# Shaping a minibinder against L-rhamnose mutarotase

The target is L-rhamnose mutarotase from Sulfobacillus, an enzyme that interconverts the anomers of rhamnose. The site combines a helical face, offering charged and hydrophobic side chains, with neighboring strand and loop residues.

Target sequence: MQNRKGDESIEGGFKGLRHAFKMTIRPGTEQEYDRRQRSVYPELLQVFRDAGVKTYSIFRDGVTLFGYMEMDNPEETLRRINLSDINARWQAYMADILLTSASDASLPEVFHFEL

The 75-residue starting binder: SENEKEIERLKKRLKDNPRGLAAVEAIEQFLKAAEDVDEEEFQIDVMLFMGGLSEEDYDLIMELFKRIAEEKRAQ

In silico complex, binder last:
Amino acid sequence: MQNRKGDESIEGGFKGLRHAFKMTIRPGTEQEYDRRQRSVYPELLQVFRDAGVKTYSIFRDGVTLFGYMEMDNPEETLRRINLSDINARWQAYMADILLTSASDASLPEVFHFEL
Amino acid sequence: SENEKEIERLKKRLKDNPRGLAAVEAIEQFLKAAEDVDEEEFQIDVMLFMGGLSEEDYDLIMELFKRIAEEKRAQ
């Protein structure tokens, strides 16, 4: 694993194999959000595995969600997930809770330790 | 500009799809941003909005993003 550029030519690859992001849920839906996340569709979890998601966690503080993913090839992985039928059904199911806003953004990594 | 025209076209095409519209609006912010925006992190951020789109709409949005990114690198 590389944590600096060195002489590696990575001009075509994504910089981060780790990606953090922030989302917002509608106020008052906190417990329902937690309930739904305990029952993520098994077929969607299989799509995550098949598409190359190495880990995916979502943490919640109030109405703010903090997502964290690891993927070796984010463009291919996210395209596979985004175009899957099961992901479309999950997104439609969650649409009454998740807010779409311009403030949803990637979070810069400011520290990393790995064994 | 051609990029601004395509952005408006996609906004009209996606006006009833909030996630698609959010992705196009993020690309609009990218077009207007200074050159110091991390292109790869921004691409992932756009893609996170793109669940539930048809393959055609997905590809149109990504093609627009990549064209803008290429033009920014050439400046």

All structures here are predictions, and every effect on binding is computed from them rather than measured.

The binder meets the site mainly through helices 3 and 4. Each mutant is built from and compared with the incumbent, the best design so far, initially the starting binder. Target residues are always labeled as such; all others belong to the binder.

## Helices 3 and 4 and the loop between them

With E41D+Q43Y+Y58L, predicted affinity falls sharply. On helix 3, D41 rests against target S106 and Y43 hydrogen-bonds to the backbone of target E75. On helix 4, however, Y58 spans target R79, N82 and L83, whereas leucine reaches only the arginine, and the pose shifts. Losing the broad ring may outweigh the new contacts.

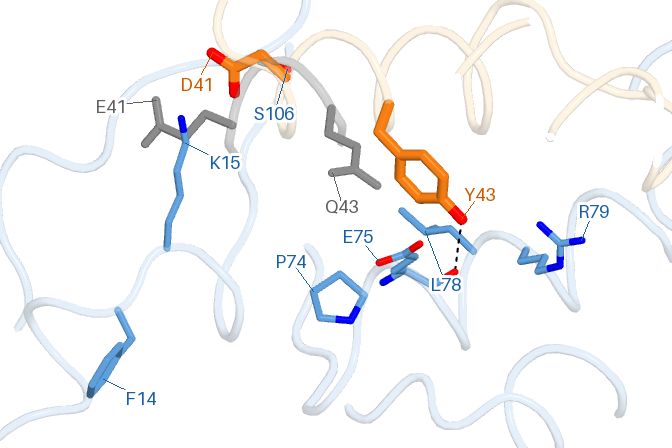
E41D and Q43Y near target K15, E75 and S106, with old side chains gray, new ones orange and target residues blue. Throughout, dashed lines are the polar contacts of just the one model drawn; only those that persist from model to model count as bonds in the text.

M47V+L53F is far less likely to bind, by the model. In helix 3, M47 lies against target E75 and L78, but the short, branched valine merely grazes target A105. The loop's F53 adds little. As the binder shifts, I44 and L48 lose target H19 and F21, suggesting a disturbance along the helix.

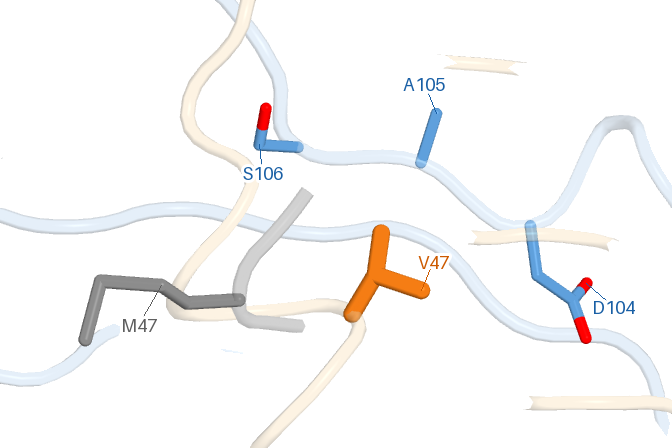
M47V near target D104, A105 and S106, with the old binder laid onto the new pose.

Computed binding drops steeply for A22H+M50S+G51Y. Position 22 in helix 2 and position 50 in the loop remain marginal. Y51 trades glycine's backbone hydrogen bond to target N82 for a bond to target T100, and the binder docks differently. The original arrangement may lack room for a ring there.

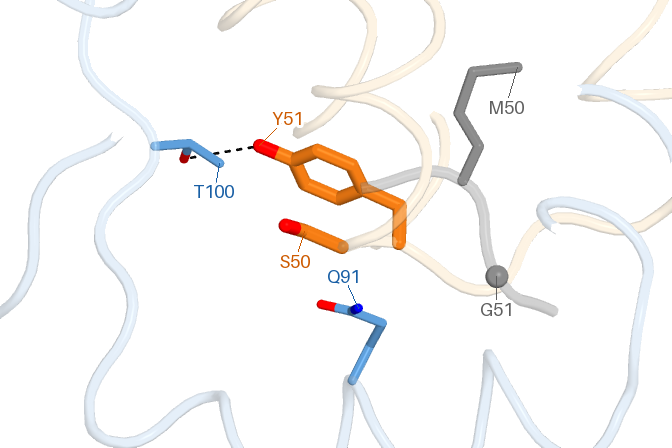
G51Y and M50S near target Q91 and T100, with the old binder laid onto the new pose.

E41H+M47N+D59W is predicted to impair binding. H41 and N47 add hydrogen bonds to target S106 and N82, respectively. Yet tryptophan on helix 4 can only lean on target R79, where D59 forms a salt bridge, and E55 loses its own bridge in the shifted pose. Removing both charge pairings plausibly costs more than the new bonds return.

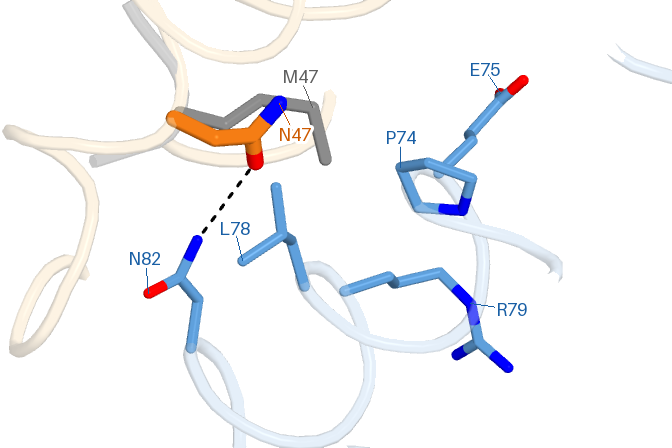
M47N among target E75, L78 and N82.

Predicted affinity decreases with D38V+F49Y+Y58F. Valine removes the salt bridge between loop residue 38 and target K15, while the ring at 49, on helix 3, moves from target D104 to target T100. F58 keeps all of tyrosine's partners, so the other mutations are the likelier causes.

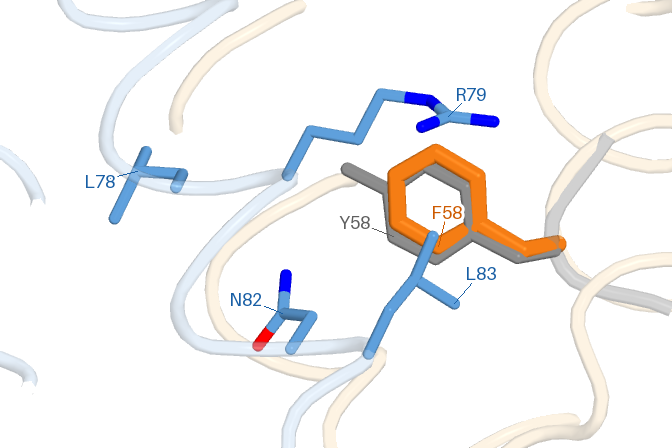
Y58F beside target R79, N82 and L83.

For Q43Y+M47K, computed binding goes down. Both new side chains hydrogen-bond to target E75, and lysine preserves methionine's contacts, its long hydrocarbon stem being a partial substitute. The pose shifts, but the contacts do not explain the decline.

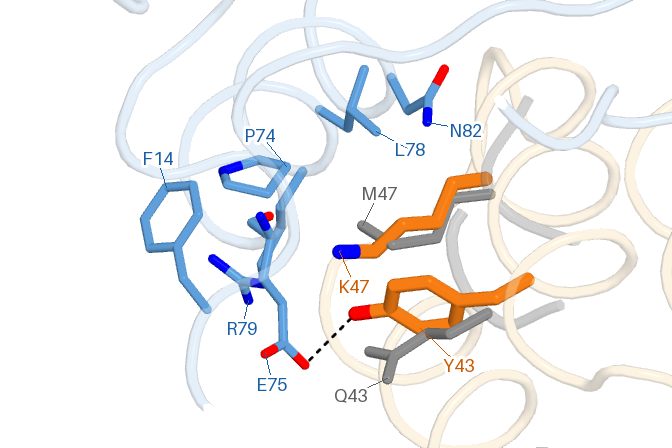
M47K and Q43Y near target E75, L78 and N82.

R19T+G51T+G52I is predicted to impair binding severely. Position 19, on helix 2, loses its faint contacts. Both new loop residues settle against target Q91, and the backbone bond from position 51 to target N82 disappears. Glycine permits turns that beta-branched residues resist, which may matter in this loop.

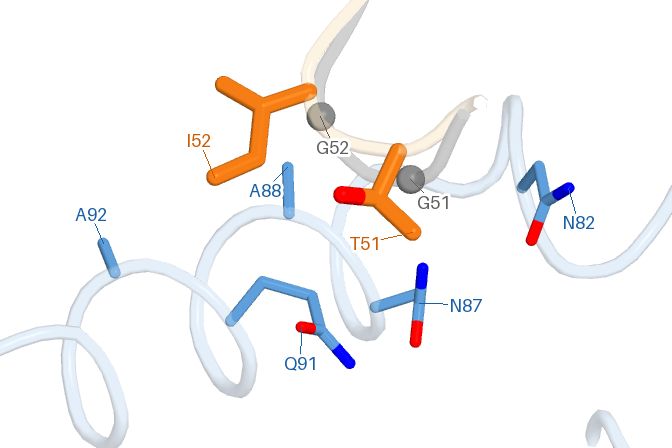
G51T and G52I near target N82, A88 and Q91.

## Acidic side chains and their hydrophobic neighbors

D45R+M47A makes predicted affinity plunge. In the incumbent, D45 on helix 3 only brushes target H19, A105 and S106, while M47 covers target L78. The mutant reverses a charge and strips away a long hydrophobic side chain, but yields no reliable pose from which to assign blame.

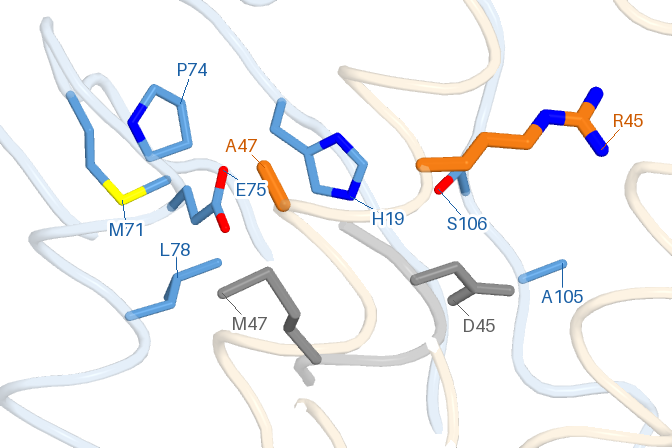
M47A and D45R near target H19, L78 and A105, with the mutant laid onto the incumbent's pose.

By the model, D45L+Y58N is much less likely to bind. Its placement is also uncertain, so new contacts cannot be read. A small, polar asparagine is probably a poor replacement for the ring covering target R79, N82 and L83, though L45 may contribute.

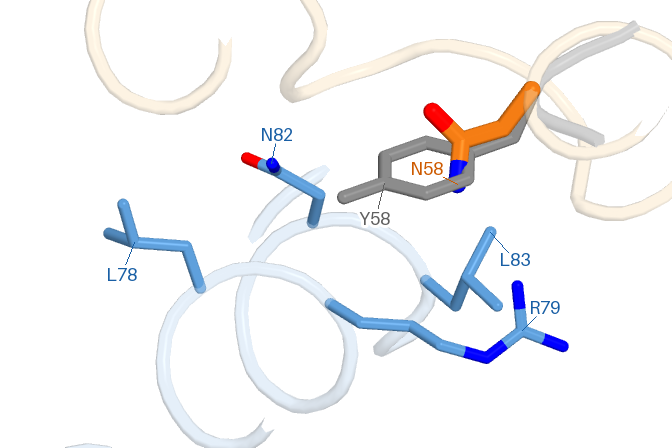
Y58N near target R79, N82 and L83, with the mutant laid onto the incumbent's pose.

E41A+L48M+L53P brings a large decrease in predicted affinity. A41 gains a backbone bond to target S106, and M48 on helix 3 reaches beyond target F21 to target M69 and L78. These gains leave the result unexplained. Proline might distort the loop, and the pose does shift: added contacts alone do not make a better design.

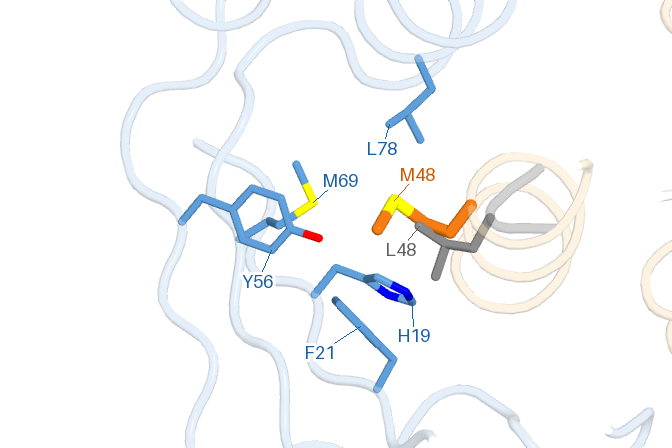
L48M among target F21, M69 and L78.

With D38K+E55P+Y58E, computed binding goes far down. No dependable pose emerges, but the chemistry suggests reasons. The acids pairing with target K15 and R79 at positions 38 and 55 are gone, proline removes a backbone hydrogen-bond donor in helix 4, and a charge replaces the ring at 58.

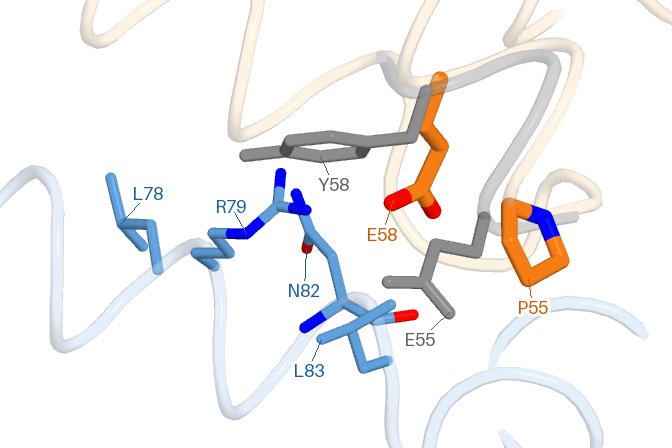
Y58E and E55P with target R79, N82 and L83.

Predicted affinity rises with R19N+Q43M+D45H. All three original residues make only glancing contact. N19 stays peripheral, but M43 now lies against target E75, and H45 meets target A105 while hydrogen-bonding to the backbone of target D104. E41 and I44 also gain packing against target P108 and S106, respectively.

Replacing an acid with a hydrogen-bond donor may suit this acidic target loop, although no mutation is tested alone. This mutant becomes the incumbent, and all three mutations carry forward.

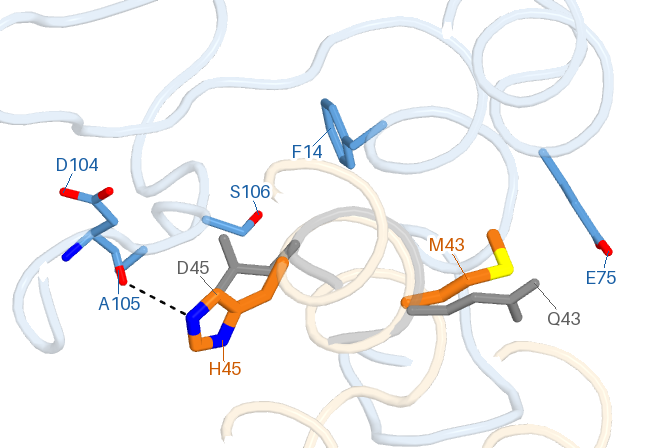
D45H and Q43M near target E75, D104 and A105.

## Helix 3 along the target's loops

E40G+M47F is less likely to bind than the new incumbent, by the model. G40 gives up contact with target K15 for a backbone bond to target S106. F47 keeps its backbone bond to target N82 but loses target E75 and L78. The binder shifts, gaining bonds to target Q91 while shedding packing on target S106 and P108. A rigid ring may fit less readily than flexible methionine.

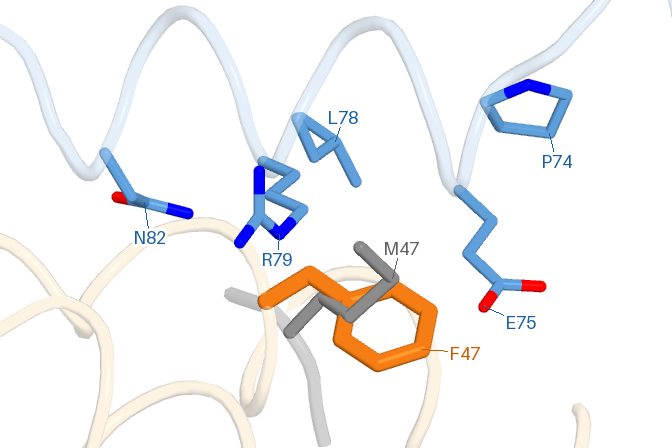
M47F near target E75, L78 and N82.

E41K+I44V leaves predicted affinity about where it is. K41 exchanges target S106 and P108 for a bond to the backbone of target R18. The smaller V44 retains target H19, P74 and L78. H45 loses its hydrogen bond while M47 and F49 gain packing, so the changes may cancel. The incumbent stays.

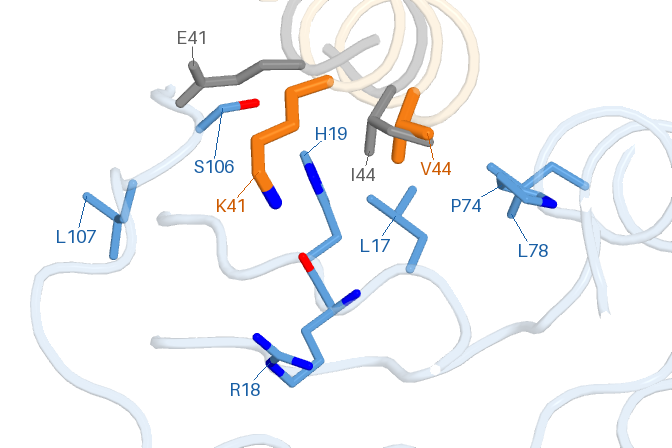
I44V and E41K near target R18, H19, P74 and L78.

Computed binding hardly moves with D36S+E41W+G51S. Loop position 36 has no stable contact before or after. W41 lies on target S106 and L107 without glutamate's backbone bond, and S51 meets target Q91. Serine may be small enough for a position where tyrosine and threonine accompany large losses. None of these mutations is kept.

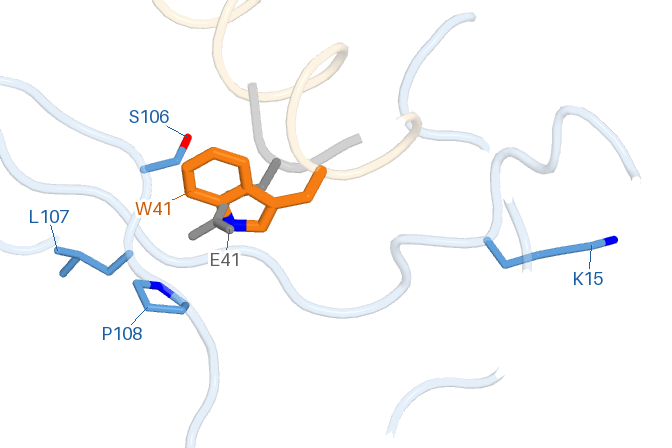
E41W beside target S106, L107 and P108.

## Around target S106 and E75

E41V+K66H is predicted to improve binding. V41 keeps the backbone bond to target S106 and the packing against target S106 and P108, so these contacts need no charge. On helix 4, H66 replaces lysine's salt bridge to target E75 with a hydrogen bond and packing, and M62 joins it there.

Closer packing around that glutamate may outweigh what is lost, namely I44's contact with target H19 and H45's hydrogen bond. Both mutations pass into the incumbent, their separate contributions unknown.

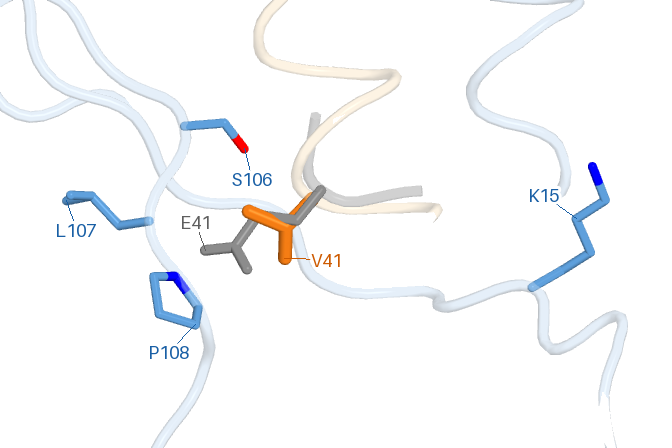
E41V beside target S106, L107 and P108.

For I44V+M47S, predicted affinity is essentially unchanged. V44 swaps target P74 for target H19, and M43 picks up the proline. S47 loses target E75 but keeps target L78 and the backbone bond to target N82. Methionine thus appears dispensable in this setting, perhaps because M43, M62 and H66 already cover the glutamate. The incumbent is retained.

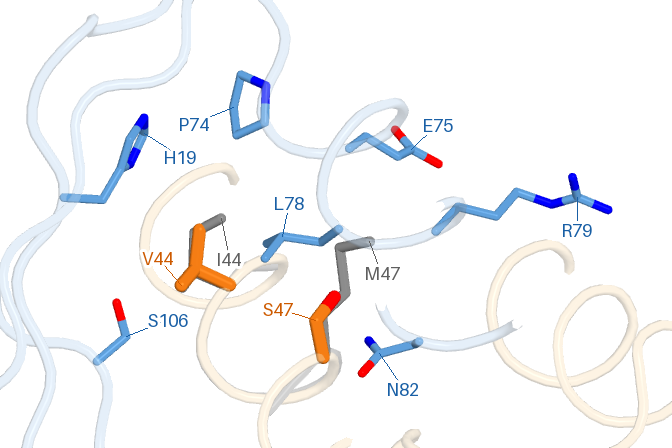
I44V and M47S among target H19, P74, L78 and N82.

## The whole interface

The best design carries R19N+E41V+Q43M+D45H+K66H. Its predicted affinity is far above the starting binder's, and its interface is modeled with confidence.

Final sequence: SENEKEIERLKKRLKDNPNGLAAVEAIEQFLKAAEDVDEEVFMIHVMLFMGGLSEEDYDLIMELFHRIAEEKRAQ

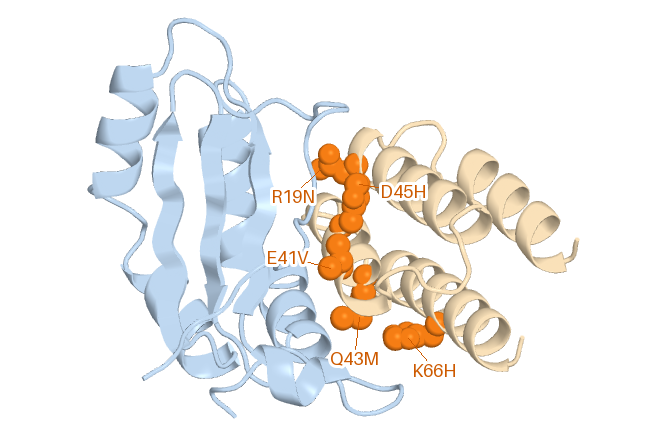
The final complex, with the target pale blue, the binder pale orange and side chains that differ from the start as orange spheres.

The predictions favor a largely hydrophobic face on helix 3: an aliphatic residue at 44 against target L78, leucine at 48 against target F21, and phenylalanine at 49 beside target T100 and D104. Methionine at 43, histidine at 45 and valine at 41 accompany the gains, though 41 accepts varied chemistry. At 47, methionine is the safest choice, with serine tolerated alongside V44 in the final background.

On helix 4, they favor an aromatic ring at 58, acids at 55 and 59 to pair with target R79, and M62 and H66 around target E75.

Because mutations always come in groups, the cautions are inferences. The predictions argue against bulky or beta-branched residues at 51, proline at 53 or 55, removing the ring at 58, and giving up the salt bridges to target K15 and R79.